The target is a NUDIX domain-containing protein from a Patescibacteria bacterium.

Target sequence: MRYRISCGVIPVHRDKNNTFRFLLVQGHGDFWGFPKGHKKKHETHQQTAERELLEETGISCDRYLKNTFFTERYRIHKKKGTDIIKKVLYLVGCTSDTQVTLQTTELKSYGWFTLTEARKKLIENRADMLQEVAHILKEDS

Starting binder: DLQALAADIAYDVTDEDDVEYKEVEPDRVILLVRSDPEDDIYLELIQSGNIIDVYEIIESKSGGSAGETRELVATVELL

A model of the two together, with the target as the first chain:
Amino acid sequence: MRYRISCGVIPVHRDKNNTFRFLLVQGHGDFWGFPKGHKKKHETHQQTAERELLEETGISCDRYLKNTFFTERYRIHKKKGTDIIKKVLYLVGCTSDTQVTLQTTELKSYGWFTLTEARKKLIENRADMLQEVAHILKEDS
Amino acid sequence: DLQALAADIAYDVTDEDDVEYKEVEPDRVILLVRSDPEDDIYLELIQSGNIIDVYEIIESKSGGSAGETRELVATVELL
């Protein structure tokens, strides 16, 4: 059994009207998601997530929510080779800096969306993650 | 859901990270994963419930007798 790990960030900004906004990126296939990438051997999960966020968007978050993460998983049964368990880990990062410098080789577009707007763009499991993030943020304030 | 995972699955199966979506349907996606002088290499992903079958398609550019091959190379189980 072989494990493959990707790490990403759900970036959050509280705007002037005290409304949470979430950074989504649009990549291949015109689908929206969060910035993420493959973990390097010598990195922690947070180091990977922060590096990929910076590379893809130019954003560095001011702080990360403690004990808060979300995962996606699937298993790959290969005809030849070792089976793979894939895990994607998302941290939640807060930032006052919203200026994005998009990595155009990987991404087509981005946006800072309200919860309602973001949920309409995301697939169901990611939309549910974001709803839970919004719930946690409200309790944490 | 298939199209949102397809490129990641392709990378996990083939280590090719620069893929191009060729066909996108709710339960079927075709990606071009590599284009060589002699061959185009595609993945066809077909979803049935929580299972995604992954086929490798090798299409010869020379157009000789070989034409095209299609082989199941992986099956993905959503957890």
């Amino acid at each position: 059994m072989r494990y493959r790990i990707s790490c990403g960030v759900i970036p959050v900004h509280r705007d002037k009207n005290n409304t949470f906004r979430f950074l989504l990126v649009q990549g291949h296939g015109d689908f929206w998601g969060f910035p993420k990438g493959h973990k390097k051997k010598h990195e922690t999960h947070q180091q990977t997530a922060e590096r990929e966020l910076l590379e893809e968007t130019g954003i560095s978050c001011d702080r990360y929510l403690k004990n808060t993460f979300f995962t996606e998983r699937y298993r790959i049964h290969k005809k030849k080779g070792t089976d793979i368990i894939k895990k994607v880990l998302y941290l939640v990062g807060c930032t006052s800096d919203t200026q994005v410098t998009l990595q155009t080789t990987e991404l087509k577009s981005y946006g800072w969306f309200t919860l309602t707007e973001a949920r309409k763009k995301l697939i169901e499991n990611r939309a549910d993650m974001l709803q839970e993030v919004a719930h946690i943020l409200k309790e944490d304030s | 859901d298939l199209q949102a995972l397809a490129a990641d699955i392709a990378y996990d199966v083939t280590d090719e990270d620069d893929v191009e979506y060729k066909e996108v349907e709710p339960d079927r996606v075709i990606l071009l994963v590599r284009s060589d002088p002699e061959d185009d290499i595609y993945l066809e992903l077909i979803q049935s419930g929580n299972i995604i079958d992954v086929y490798e398609i090798i299409e010869s550019k020379s157009g000789g007798s070989a034409g095209e091959t299609r082989e199941l190379v992986a099956t993905v189980e959503l957890l």

All structures and binding effects described here were computed, not measured in a laboratory.

## Design 1: V76L

V76, in the binder's fifth strand, rested against the target's Y74 and I76. Putting V76L into the parent, here the starting binder, greatly loosened its predicted grip. No reliable pose emerged. Leucine is longer and less suited to strands than valine, so it may have fitted poorly. The mutation was dropped.

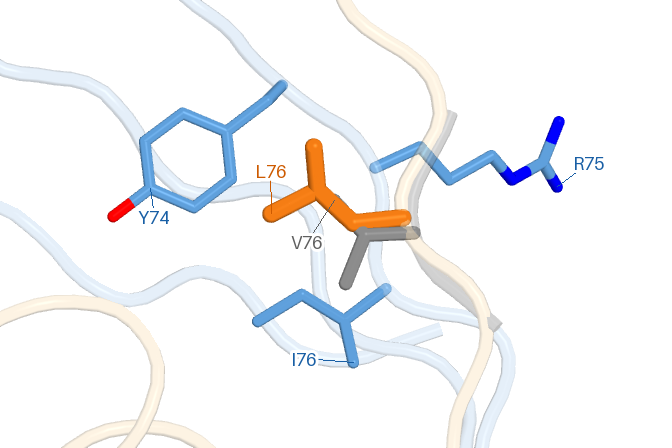
V76L beside the target's Y74, R75 and I76, with the old side chain gray, the new one orange and target residues blue. Throughout, dashed lines are the polar contacts of just the one model drawn; the text follows the consensus of the predictions, so the two can differ.

## Design 2: V13W

V13, in the binder's first helix, lay against the target's I76. V13W seemed to hurt predicted binding badly and was discarded. The tryptophan met the target's K78 instead, while binder Y11 and D12 lost hydrogen bonds to the target's R4 and Y74, respectively. The bulky ring probably displaced the helix.

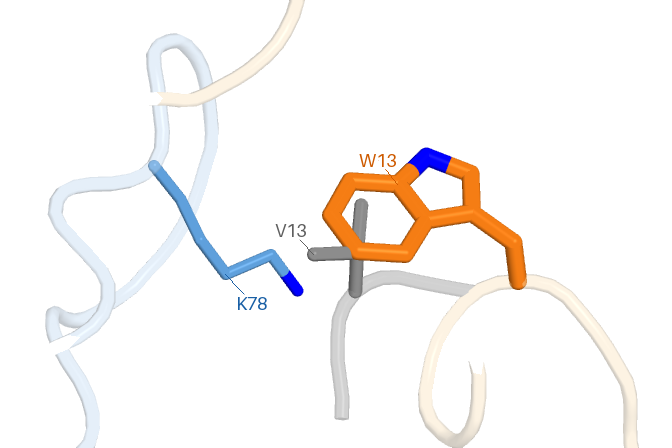
V13W near the target's K78, with the old binder overlaid on the new pose.

## Design 3: D12E

D12, on the same helix, formed salt bridges with the target's R4 and K86, hydrogen-bonded to its Y74 and touched its I76. D12E worsened modelled binding and was not kept. Glutamate preserved both bridges but lost the Y74 bond, and binder Y11, V13 and D15 each lost a contact. Charge alone was apparently insufficient, and the extra methylene may have upset the spacing.

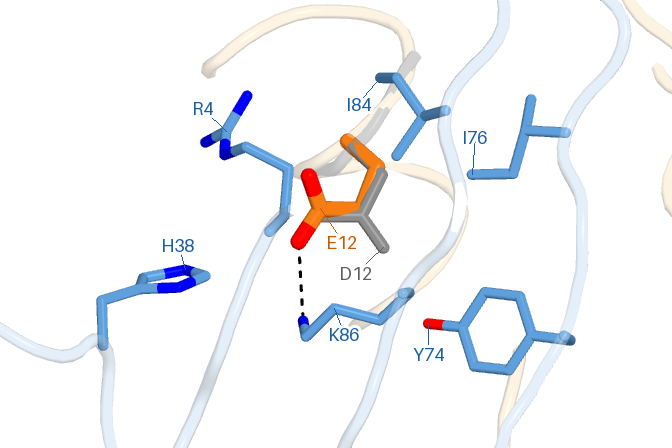
D12E among the target's R4, Y74, I76 and K86.

## Design 4: A74L

A74, in the binder's fifth strand, only grazed the target's I76 through K79. Predicted binding after A74L was far worse than the parent's, so alanine stayed. The complex could not be modelled with confidence. Despite its light contacts, this position may have had no room for a large side chain.

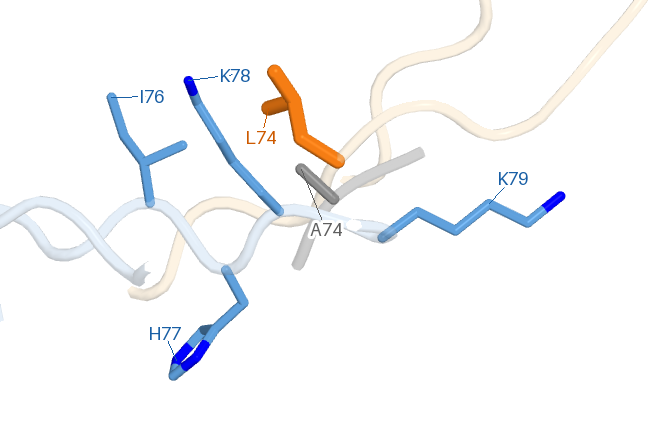
A74L alongside the target's I76, H77, K78 and K79.

## Design 5: D1L+Y11F+D15V+A74S

The binder's D1 brushed the target's I123, and A74 skimmed the target's strand. Binder Y11 lay on the target's H38 and made a backbone hydrogen bond with its R4, which also formed a salt bridge with binder D15. Together, the four mutations sharply weakened the computed grip and were dropped. There was no dependable pose. Removing the charge opposite R4 may have contributed, but no single mutation could be blamed.

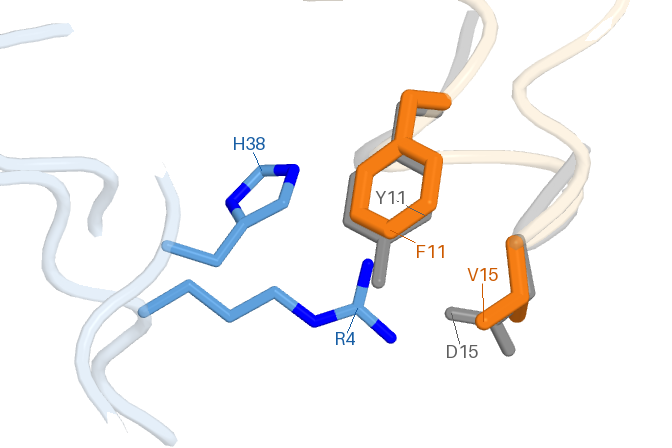
Y11F and D15V near the target's R4 and H38.

## Design 6: Y11K+D12E

Binder Y11 contacted the target's R4 and H38, next to D12 and its bonds to the target's R4, Y74 and K86. The pair appeared very harmful to predicted binding and was set aside. K11 merely brushed the target's E106, while E12 again kept the bridges without the Y74 bond. The drop exceeded that for D12E alone, suggesting a further cost from losing the ring or adding positive charge near the target's R4.

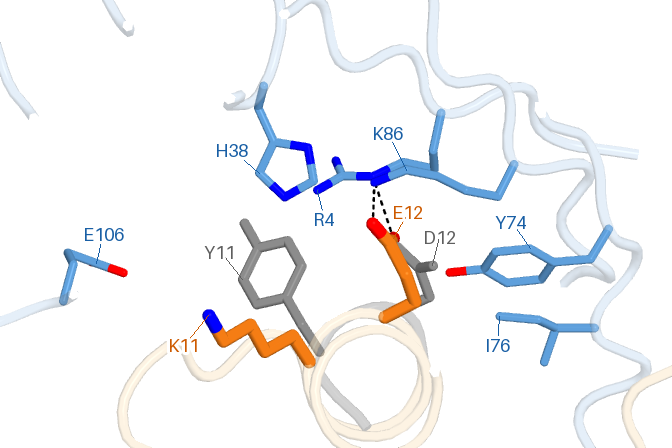
Y11K+D12E with the target's R4, H38, Y74, K86 and E106.

## Design 7: D18A

D18, in a binder loop, had no lasting contact with the target. D18A left predicted binding about where it was. Alanine made no stable contact either, consistent with a peripheral position, and the parent was retained.

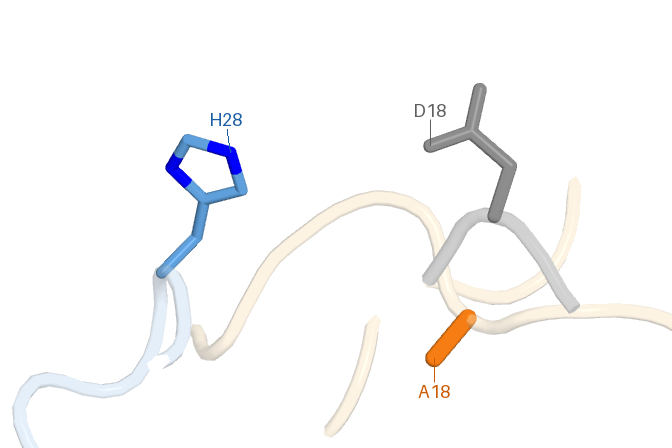
D18A with the target's H28.

## Design 8: Q3N+D17E

Q3, early in the binder's first helix, leaned on the target's F31, while loop residue D17 had no regular partner. Modelled binding after Q3N+D17E was better than the parent's, and this design became the new parent. N3 hydrogen-bonded to the backbone of the target's G29, and E17 remained unengaged. The new bond plausibly outweighed binder Y21 leaving the target's F31 and binder D18 nearing the like-charged target E106, although neither mutation was tested alone.

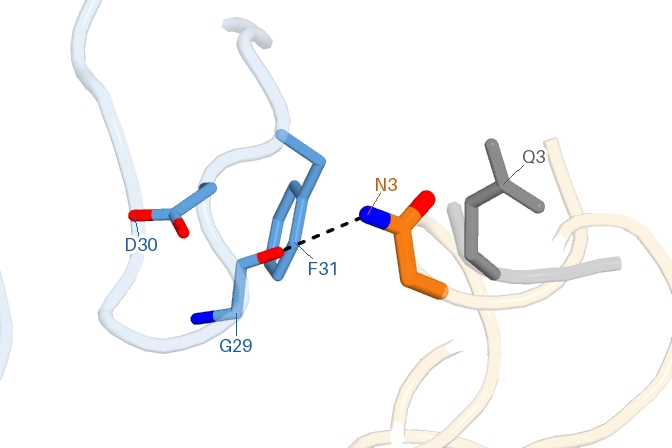
Q3N beside the target's G29, D30 and F31.

## Design 9: T75L+E77N

Binder T75 and E77 paired backbone to backbone with the target's H77 and R75, respectively, and E77 also hydrogen-bonded to H77. Adding T75L+E77N greatly loosened the predicted hold, and both were discarded. The backbone pairing survived and binder E71 gained a salt bridge to the target's K79, but the extra H77 bond disappeared. That loss, or replacing strand-favoring threonine, could have been responsible.

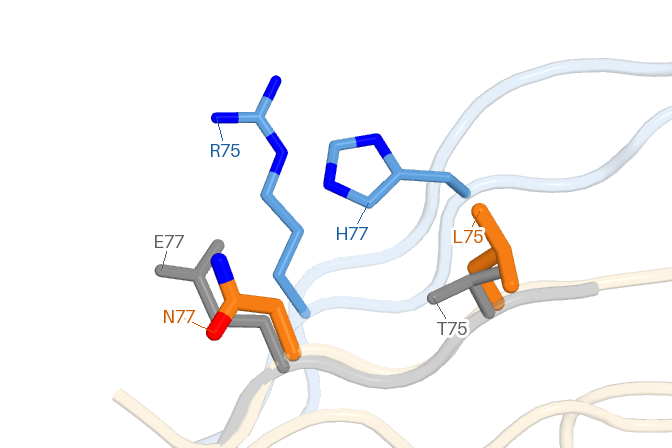
T75L+E77N opposite the target's R75 and H77.

## Design 10: Y21F

Y21, in the binder's first strand, sat against the target's H28 and G29. Y21F seemed not to matter for predicted binding, so the parent stood. Phenylalanine kept both contacts and also reached the target's F31, suggesting that the hydroxyl was dispensable.

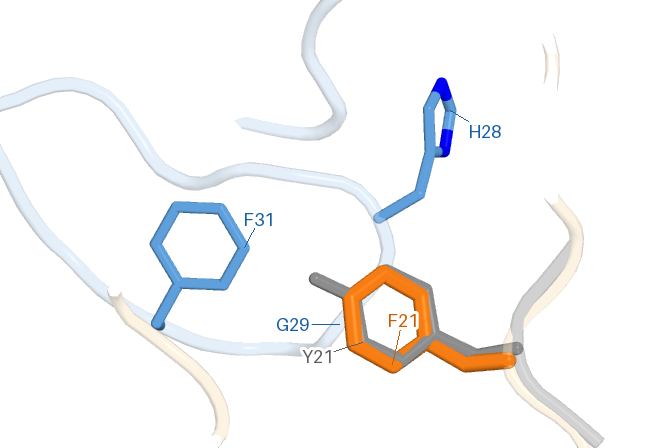
Y21F against the target's H28, G29 and F31.

## Design 11: D12S+E77D

Binder D12 linked the target's R4, Y74 and K86, while E77 bonded to the target's R75 and H77. Shortening both side chains made computed binding much worse, and neither mutation was kept. S12 hardly reached its neighbors, and D77 retained only the backbone pairing. Binder V13 and L79 also lost packing. The vanished salt bridges were a likely cause, though E77D may have contributed.

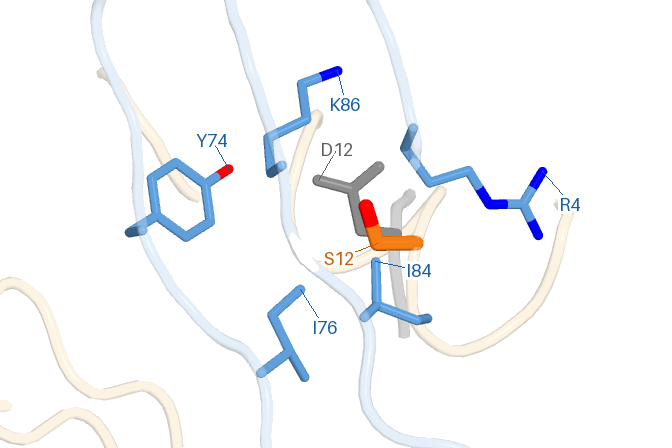
D12S near the target's R4, Y74, I76 and K86.

## Design 12: E77W

Besides its backbone pairing with the target's R75, binder E77 hydrogen-bonded to the target's H77. Predicted binding after E77W fell below the parent's, so glutamate stayed. Tryptophan lay across both residues but lost the H77 bond, and binder V13 left the target's I76. Added packing and new helix and loop contacts apparently could not replace an acid beside these basic residues.

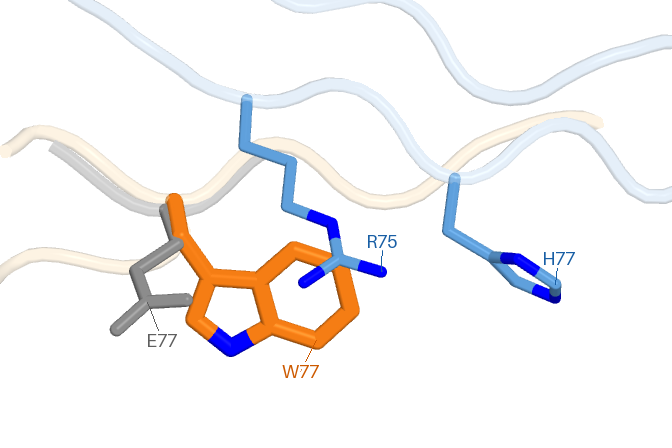
E77W against the target's R75 and H77.

## Design 13: V73I

Binder V73, in the fifth strand, paired with the backbone of the target's K79. Introducing V73I left the modelled grip essentially unchanged, and it was not adopted. Isoleucine made the same bond, as expected for a similar beta-branched residue interacting through its main chain.

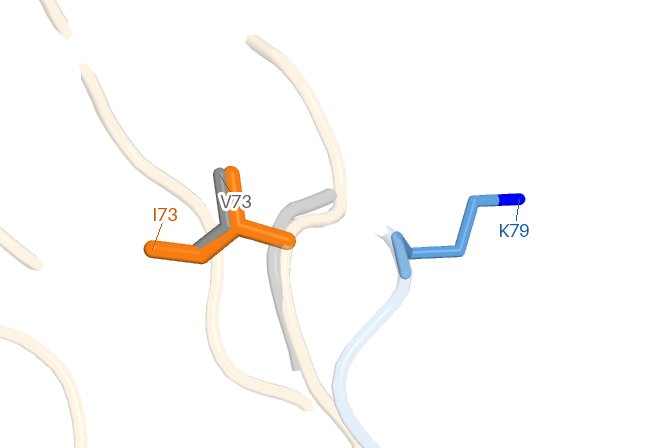
V73I opposite the target's K79.

## Design 14: V13L

The binder's helical V13 still rested on the target's I76. V13L appeared to help predicted binding and was carried into the new parent. Leucine kept I76 and added the target's K78. It probably spanned both without the disruption caused by tryptophan, and it also suits helices better than valine.

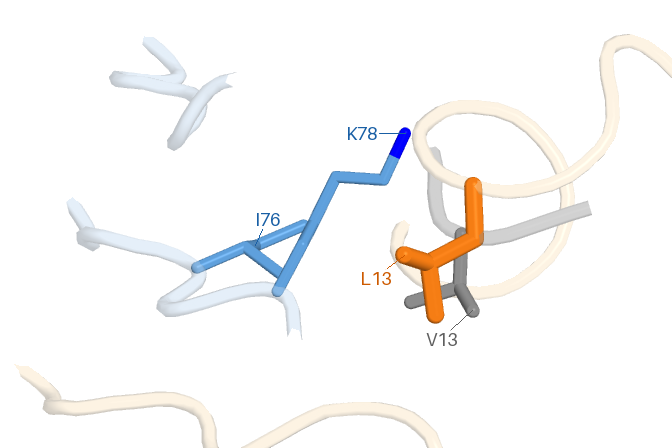
V13L with the target's I76 and K78.

## Design 15: D1Q+Y21F+L72D+L79N

Binder D1 grazed the target's I123, Y21 touched the target's H28 and G29, and L72 lay against the target's K79. The binder's terminal L79 packed against the target's R73 and Y74 and paired with the R73 backbone. This combination improved computed binding and became the parent.

Q1 and binder A4 settled on the target's I123, F21 added the target's F31, and D72 formed a salt bridge with the target's K79. N79 largely let go, while binder L78 picked up the target's Y74. The new bridge was a plausible contributor, but only Y21F had been tested alone, with little effect.

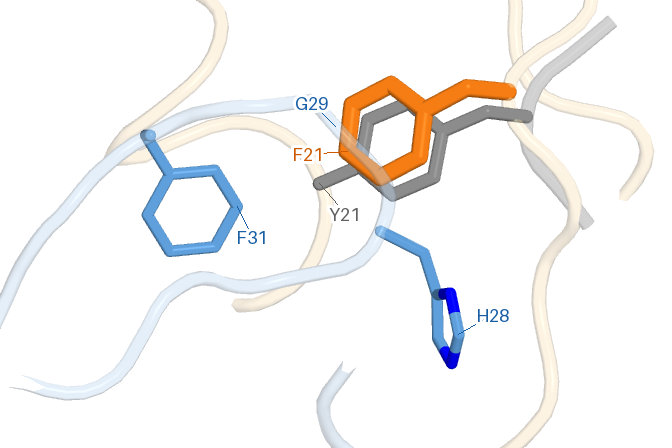
Y21F beside the target's H28, G29 and F31.

## Design 16: F21L

Binder F21 covered the target's H28, G29 and F31. F21L reduced predicted binding and was dropped. Leucine scarcely reached H28 and G29 and lost F31, suggesting that this surface needed the breadth of an aromatic ring.

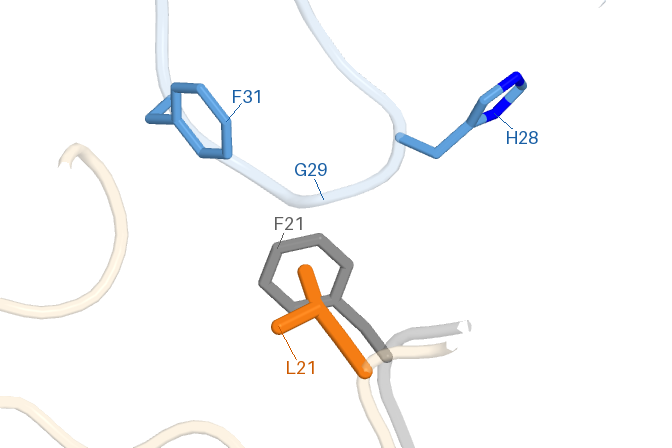
F21L near the target's H28, G29 and F31.

## Design 17: D12Q+F21S

Binder D12 hydrogen-bonded to the target's R4 and Y74 and formed a salt bridge with its K86, while F21 lay on the target's H28, G29 and F31. Placing D12Q+F21S in the parent greatly weakened its predicted grip, and both were discarded. Q12 held R4 but lost Y74 and K86, and S21 barely met G29. Binder D8 left the target's K36 for Y74 and K86, apparently without compensating. Either mutation could have driven the decline.

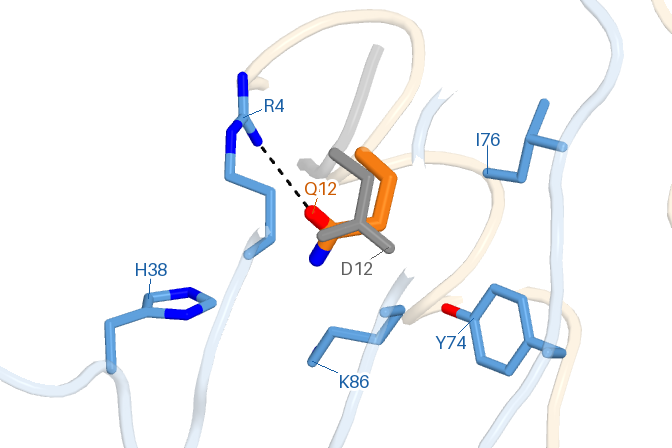
D12Q among the target's R4, Y74, I76 and K86.

## What the predictions favor

The best was design 15, carrying D1Q+N-terminal helix mutations Q3N+V13L, together with D17E+Y21F+L72D+L79N. Its interface was modelled confidently, and its predicted binding was far better than the starting binder's.

Final binder: QLNALAADIAYDLTDEEDVEFKEVEPDRVILLVRSDPEDDIYLELIQSGNIIDVYEIIESKSGGSAGETREDVATVELN

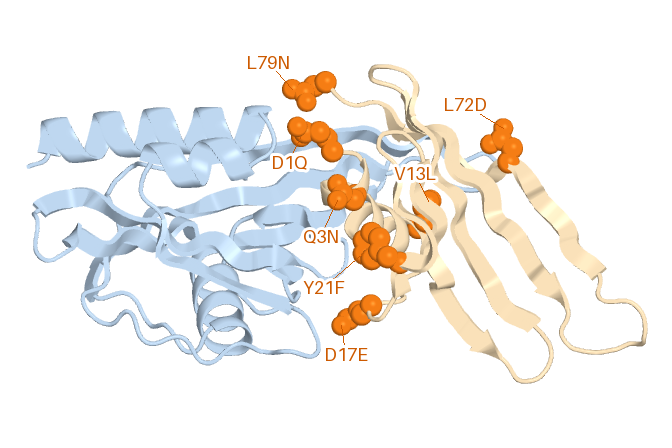
The final complex, with the target pale blue, the binder pale orange and side chains differing from the start as orange spheres.

The predictions favored a binder strand paired with the target's R75, H77 and K79 through positions 77, 75 and 73. The preferred strand had small A74, beta-branched T75, V76 against the target's Y74 and I76, and E77 bonded to the target's H77. Binder position 73 accepted valine or isoleucine.

On the helix, they favored aspartate at 12, among the target's R4, Y74 and K86; every design replacing it fared worse. Binder D8 and D15 supplied acids for the target's K36 and R4, while I9 and Y11 covered the target's Y74 and H38. Leucine suited position 13, and position 21 preferred an aromatic ring against the target's H28 and G29. Binder Q1, N3 and D72 made promising contacts but were never tested separately.

The changes to avoid, by these predictions, were leucine at binder positions 21, 74 or 76, tryptophan at 13 or 77, and altering the length or charge of D12.